Nanobody variants against Mini-ribonuclease 3

Our target is bacterial Mini-ribonuclease 3: MSSGENWKEWSNFGLAYLGDAIYELWCRQYALQRSQNASQVHQWVVELVRCQTQSKLASLWSGMLSEEELQVFQRGKNQKPQTRPKHATVEEYRMATGFECVIGYWHLEQRDRLNEMMHLPESRKLIEAHTAEI

Our first template is this nanobody, numbered sequentially along the chain: EVQLVESGGGLVQPGRSLTLSCAASGFTFDLGAFGWYRQAPGKQRELVAAISYLGTIYADSVKGRFTISRDNAKNSIYLQMNSLRPEDTALYYCARVNIRYPNEPTVWGQGTQVTVSS

Here is the predicted structure of the unmutated complex.
Amino acid sequence: MSSGENWKEWSNFGLAYLGDAIYELWCRQYALQRSQNASQVHQWVVELVRCQTQSKLASLWSGMLSEEELQVFQRGKNQKPQTRPKHATVEEYRMATGFECVIGYWHLEQRDRLNEMMHLPESRKLIEAHTAEI
Amino acid sequence: EVQLVESGGGLVQPGRSLTLSCAASGFTFDLGAFGWYRQAPGKQRELVAAISYLGTIYADSVKGRFTISRDNAKNSIYLQMNSLRPEDTALYYCARVNIRYPNEPTVWGQGTQVTVSS
Repeated sequence: MSSGENWKEWSNFGLAYLGDAIYELWCRQYALQRSQNASQVHQWVVELVRCQTQSKLASLWSGMLSEEELQVFQRGKNQKPQTRPKHATVEEYRMATGFECVIGYWHLEQRDRLNEMMHLPESRKLIEAHTAEI
Repeated sequence: EVQLVESGGGLVQPGRSLTLSCAASGFTFDLGAFGWYRQAPGKQRELVAAISYLGTIYADSVKGRFTISRDNAKNSIYLQMNSLRPEDTALYYCARVNIRYPNEPTVWGQGTQVTVSS
């Protein structure tokens, strides 16, 4: 179990900060496997990392998470916003922050878990709907 | 320690209403999924209704008559049962649900008996 004690001392900002990068890495890899057109790849990644998209994935996943994962999610969701994107509701932002915290947690403790969740049929439908519109 | 405690069961006449309550403790309540299950004598336990962040689902036999709800401030889940029938007689359980595996709830309450009889 790598670095388990380290992340427990982090603020909730730290997990979300890490998770933001890890999720975007997944999004970039996803887009590059489907296209080598730089503009299309960029557009897909932008759509997938939007707070609104993250919030929809988070909502889908919340009923499937273990109690430990839900505790990490809730910690992220309960962070007081410092800055909120102009086009996101407070609830969308909070859900997206919880989403990023769980992903940060998975990267540190359960490396394959993000990929597993993104490959669920429900997740793939949501991802394809957001990339098909571009 | 996680715990679910049901209450509100009893004996009621057909056509009447009853509200079951489930107090949850030790859970990450707001985000998790919960369900009501029932077990009639000689039958297997079956899902009656579930509630998650995405919404609610119901067994066909109770649609239009039963309503699941929750109150995050009280960490409680409710089942409003209207137009009760003798076939609704069962031991009713509150449970913590993973919506991918609704037949394998992770935590069960002790149950509360509902008897519908004239």

All structures and effects on binding here come from computer modelling, and none has been measured.

We begin in the nanobody's CDR1 loop, with A to S at position 33. This mutant is a far poorer predicted binder than the template. A33 just grazes the target's G63, and with serine there the model finds no reliable bound arrangement. Serine adds only a hydroxyl group, but a hydroxyl can be costly if it gives up water without finding a hydrogen-bond partner. That may be the trouble here, though so light a contact tells us little. We keep alanine.

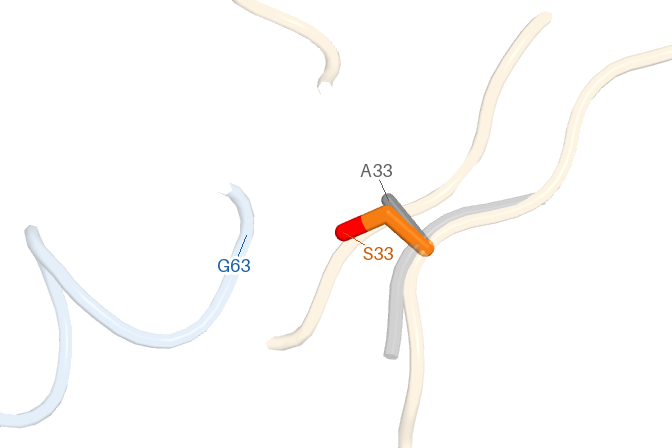
A to S at position 33 is overlaid on the template near target G63, with the old side chain gray, the new one orange and the target blue. Each close-up shows one of several predicted models, with close polar atoms joined by dashes; only those that persist from model to model count as bonds in the text.

The next mutant combines T to H at position 28, in CDR1, with R to V at position 96, in CDR3. Together they are predicted to weaken binding greatly. In the template, both positions engage the target's E67: T28 through hydrogen bonds, and R96 through a salt bridge. T28 also rests against the target's L70 and Q74. Valine cannot supply the charge, and histidine is bulkier than threonine, so either swap could explain why no convincing complex emerges. Neither goes forward.

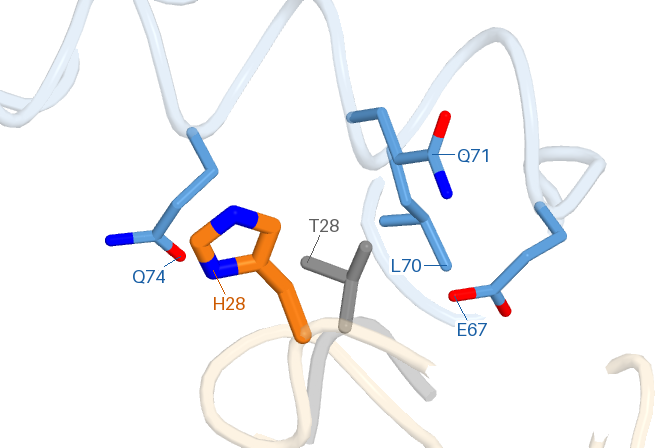
T to H at position 28 is overlaid on the template beside target E67, L70, Q71 and Q74.

Now take a single swap, R to S at position 96. It is predicted to be strongly deleterious. Arginine carries a positive charge on a long arm, out to the target's E67, whereas serine is short and uncharged. The mutant has no dependable placement on the target, which suggests that the salt bridge is an important anchor. R96 stays.

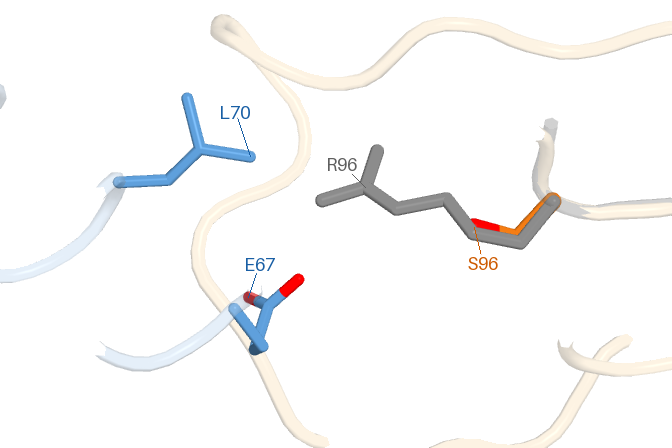
R to S at position 96 is overlaid on the template near target E67 and L70.

Back in CDR1, we have G to I at position 32. Predicted binding is much weaker, so the template stands. G32 lightly brushes the target's L70, and you might expect isoleucine to make a good hydrophobic partner for that leucine. Yet the model cannot settle on a complex. Glycine may be needed because space is tight, or because the loop takes a shape that other residues adopt less easily.

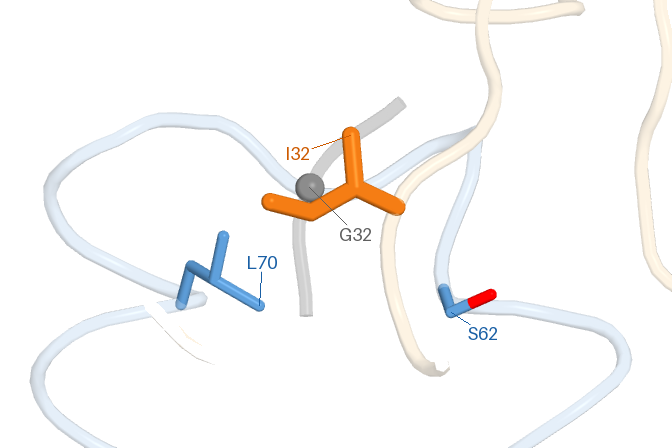
G to I at position 32 appears with target S62 and L70.

What about R to Y at position 100, in CDR3? The result is a much poorer predicted binder. The template's R100 lies along the target's M64 and L120 and forms a salt bridge with its E122. Tyrosine offers nonpolar surface, but as a rigid ring with no charge, and the mutant's binding geometry is left uncertain. Arginine's shape, its charge or both may matter, and we retain it.

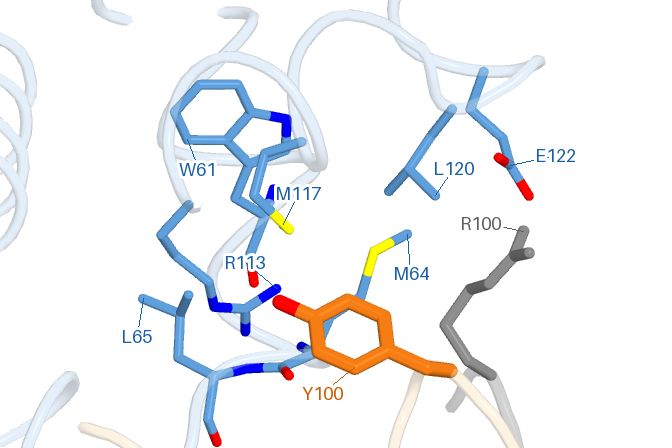
R to Y at position 100 is overlaid on the template among target residues including M64, L120 and E122.

We return to CDR3 position 96 and swap R to Y. This is predicted to weaken binding severely. Tyrosine is large and can donate a hydrogen bond, but it cannot form arginine's salt bridge with the target's E67, and no credible complex results. Since a small neutral residue and a large one fare alike, the likely requirement is the positive charge. The template is unchanged.

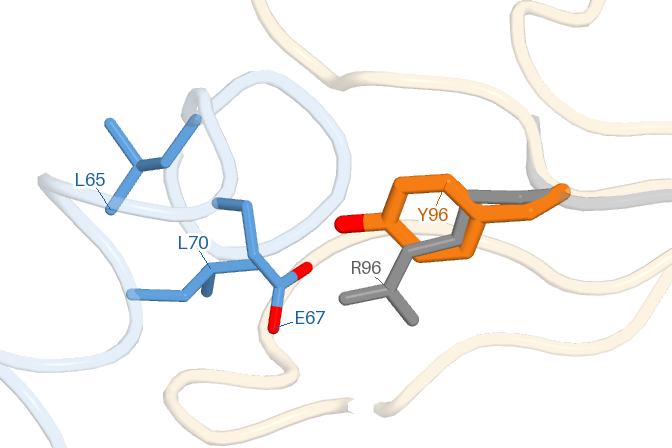
R to Y at position 96 is overlaid on the template beside target L65, E67 and L70.

Next is A to K at position 33, in CDR1. The swap is predicted to be highly deleterious. A methyl group at the edge of the target's G63 becomes a long, charged chain, and the model no longer places the nanobody with any certainty. Taken with serine, this suggests a preference for something small and nonpolar, so alanine remains.

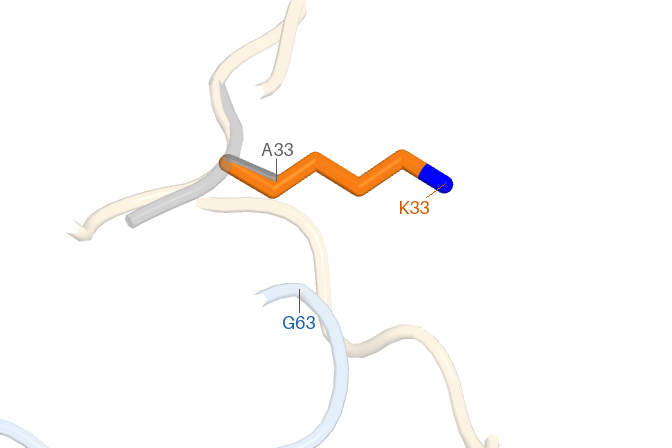
A to K at position 33 is overlaid on the template next to target G63.

Moving to CDR2, we swap L to N at position 54. This mutant is a better predicted binder, and it becomes the template. Leucine sits against the target's S59 and L60, while asparagine only skims S59. So there is less contact, and the contacts do not explain the gain. Perhaps a polar amide is more comfortable than leucine in a spot partly open to water.

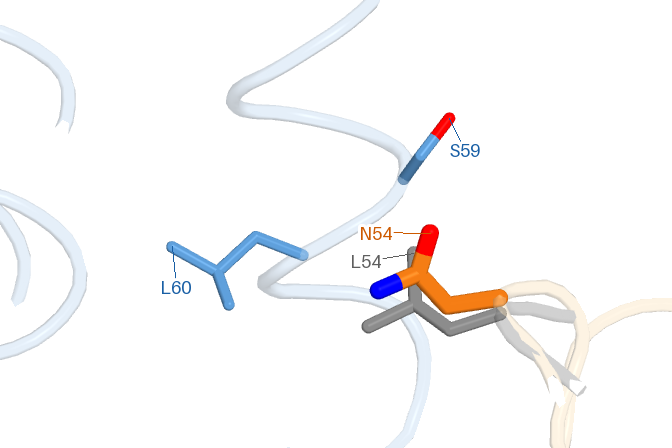
L to N at position 54 is shown with target S59 and L60.

With N54 in place, we try G to A at position 32, in CDR1. It is predicted to weaken binding. Alanine makes the same faint contact with the target's L70 as glycine does, but the neighboring nanobody residue, L31, loses its contact with the target's K77. Even an added methyl group seems enough to nudge the loop. We stay with glycine.

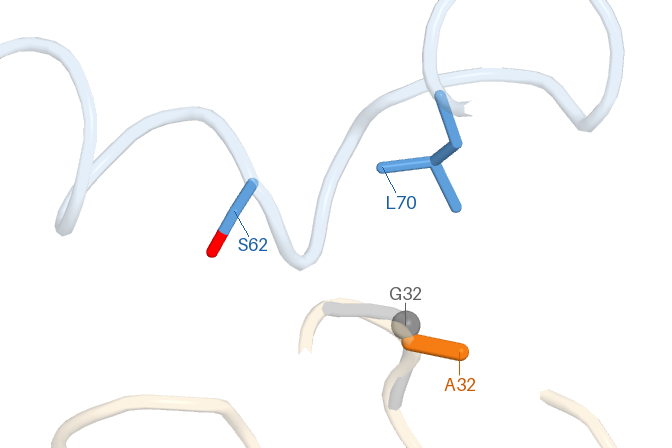
G to A at position 32 is drawn beside target S62 and L70.

Now consider R to K at position 100, in CDR3. Predicted binding weakens sharply. In the template, arginine touches the target's M64 and L120 and pairs with its E122. Lysine keeps the positive charge, yet gives no trustworthy bound structure. Charge alone is apparently insufficient, and arginine's longer reach or broad, flat guanidinium group may be what both lysine and tyrosine lack. R100 is kept.

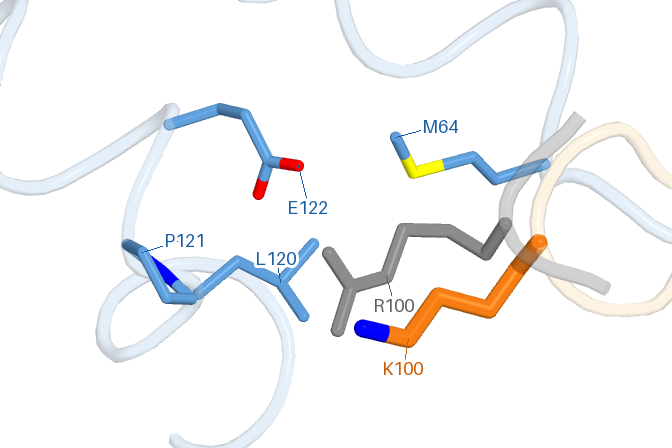
R to K at position 100 appears with target M64, L120, P121 and E122.

The next swap is T to Y at position 28, in CDR1. It makes a far poorer predicted binder. In the current template, T28 hydrogen-bonds through its backbone to the target's E67 and nestles against L70 and Q74 on the same helix. With tyrosine, the model finds no clear way to seat the nanobody. A large ring plausibly does not fit where the backbone comes so close, and we keep threonine.

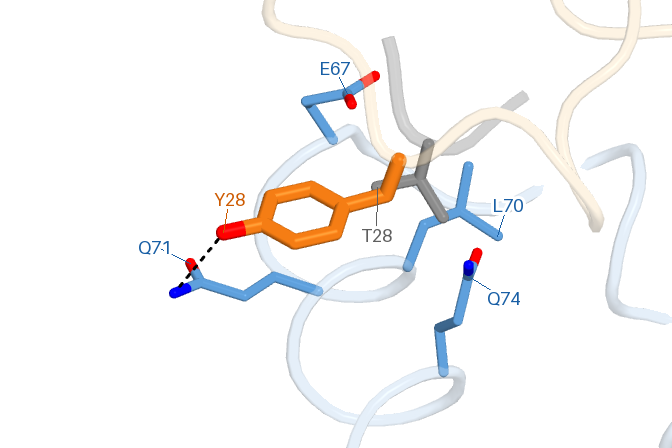
T to Y at position 28 is shown against target E67, L70, Q71 and Q74.

A little further along CDR1, we swap L to N at position 31. The predicted effect is strongly deleterious. L31 lies against the target's F73, Q74, K77 and M95, where an aromatic ring, a methionine and the carbon chains of polar residues offer a greasy surface. Asparagine is probably too polar for it, and the mutant yields no well-defined complex. Notice that the same swap is predicted to be beneficial at position 54: the surroundings matter. L31 stays.

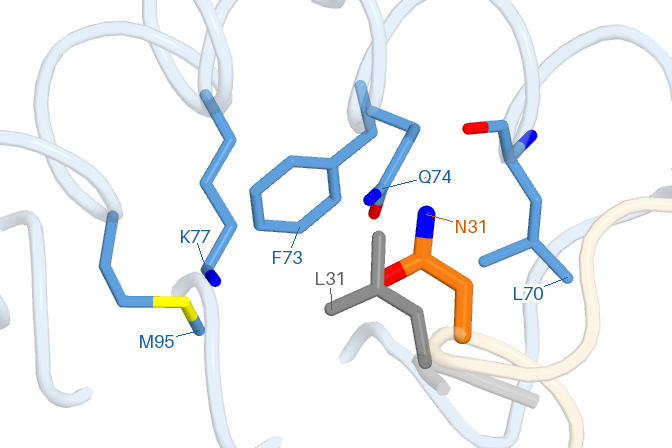
L to N at position 31 is overlaid on the template among target L70, F73, Q74, K77 and M95.

Next door, we try G to F at position 32. This is predicted to weaken binding by a wide margin. Where glycine only just reaches the target's L70, phenylalanine brings a whole aromatic ring, and the nanobody's placement becomes unreliable. Alanine is deleterious in these predictions, and isoleucine and phenylalanine much more so, a pattern that points to limited room. The template keeps G32.

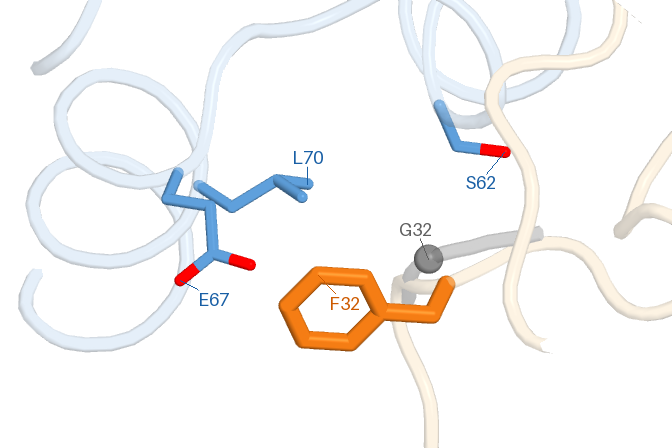
G to F at position 32 is drawn with target S62, E67 and L70.

Here is a double mutant: Y to L at position 53, in CDR2, and T to S at position 106, in CDR3. The pair is predicted to be beneficial, and both enter the template. Y53 contacts the target's S59 and M95 and hydrogen-bonds to its E91. Leucine keeps only the S59 contact, while the nanobody's N54 now settles against the target's L60. Position 106 has no lasting contact with the target before or after. A smaller residue at 53 may let CDR2 sit more comfortably, but we cannot assign the gain to either swap alone.

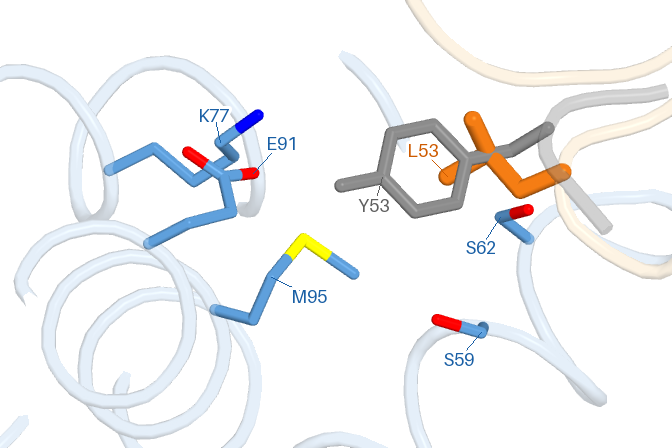
Y to L at position 53 appears among target S59, S62, K77, E91 and M95.

On that template, we swap I to L at position 99, in CDR3. This is predicted to strengthen binding, and we carry it forward. Both residues lie against the target's G63 and hydrogen-bond to it, backbone to backbone. The differences are elsewhere. The nanobody's G32 gains a backbone hydrogen bond to the target's S62, and L53 reaches the target's M95. Meanwhile, R100 loses its salt bridge to the target's E122 and ends up near the target's R113, another positive charge. Moving the side chain's branch away from the backbone may let the loops reseat, with gains that outweigh the electrostatic cost.

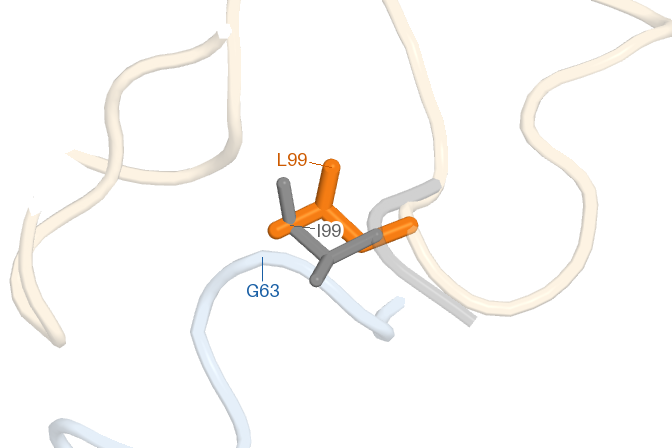
I to L at position 99 is shown beside target G63.

Now we combine N to Y at position 54, in CDR2, with L to H at position 99, in CDR3. This mutant is a much poorer predicted binder. In the template, N54 touches the target's L60, and L99 holds close to the target's G63. With both swaps, no persuasive complex is found. Tyrosine might crowd the first site, or histidine might disturb the backbone pairing at the second. We cannot separate the effects, and we take neither swap.

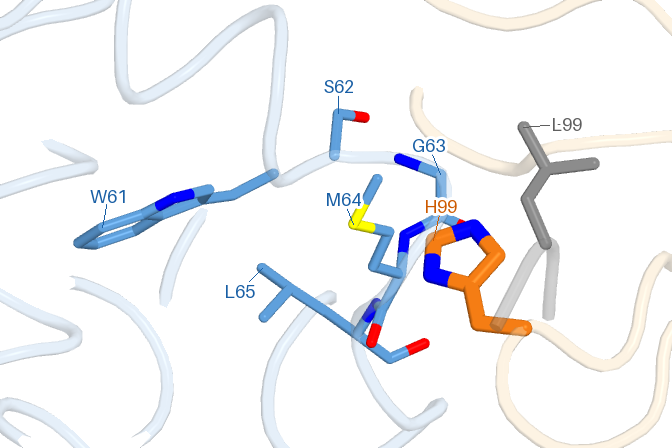
L to H at position 99 is overlaid on the template along target W61, S62, G63, M64 and L65.

The best design of the series therefore carries L53, N54, L99 and S106. It is a far better predicted binder than the starting nanobody, although confidence in its modelled interface is only moderate.

Here is its sequence: EVQLVESGGGLVQPGRSLTLSCAASGFTFDLGAFGWYRQAPGKQRELVAAISLNGTIYADSVKGRFTISRDNAKNSIYLQMNSLRPEDTALYYCARVNLRYPNEPSVWGQGTQVTVSS

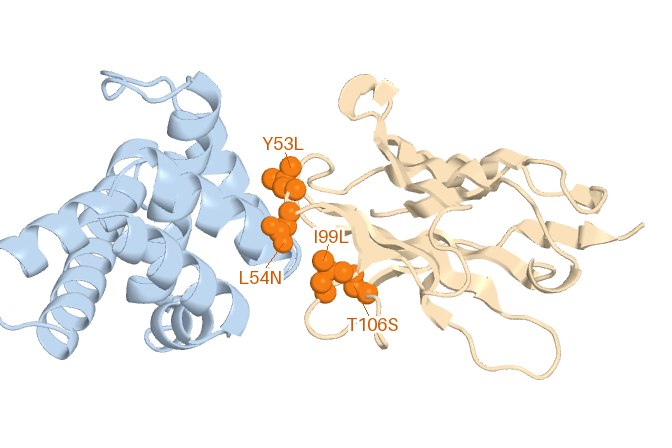
The whole final complex has the target in pale blue and the nanobody in pale orange, with side chains that differ from the start as orange spheres.

So what does this target want from a binder? In CDR3, the predictions favor arginine at 96, paired with the target's E67, and arginine at 100, lying against its M64. Between them, N98, which is never varied, hydrogen-bonds to the backbone of the target's M64, and position 99 pairs with the backbone of its G63, with leucine preferred to isoleucine.

In CDR1, they favor a compact threonine at 28 beside the target's Q74, a hydrophobic leucine at 31 against its F73 and Q74, glycine at 32 close to its S62, and a small, nonpolar alanine at 33. In CDR2, they favor asparagine at 54 by the target's L60, and leucine at 53 against its S59, S62 and M95, though that leucine is only tested together with the nanobody's S106.

The things to avoid, on these predictions, are added bulk at 28 or 32, polar side chains at 31 or 33, and the loss of either arginine, even to lysine at 100.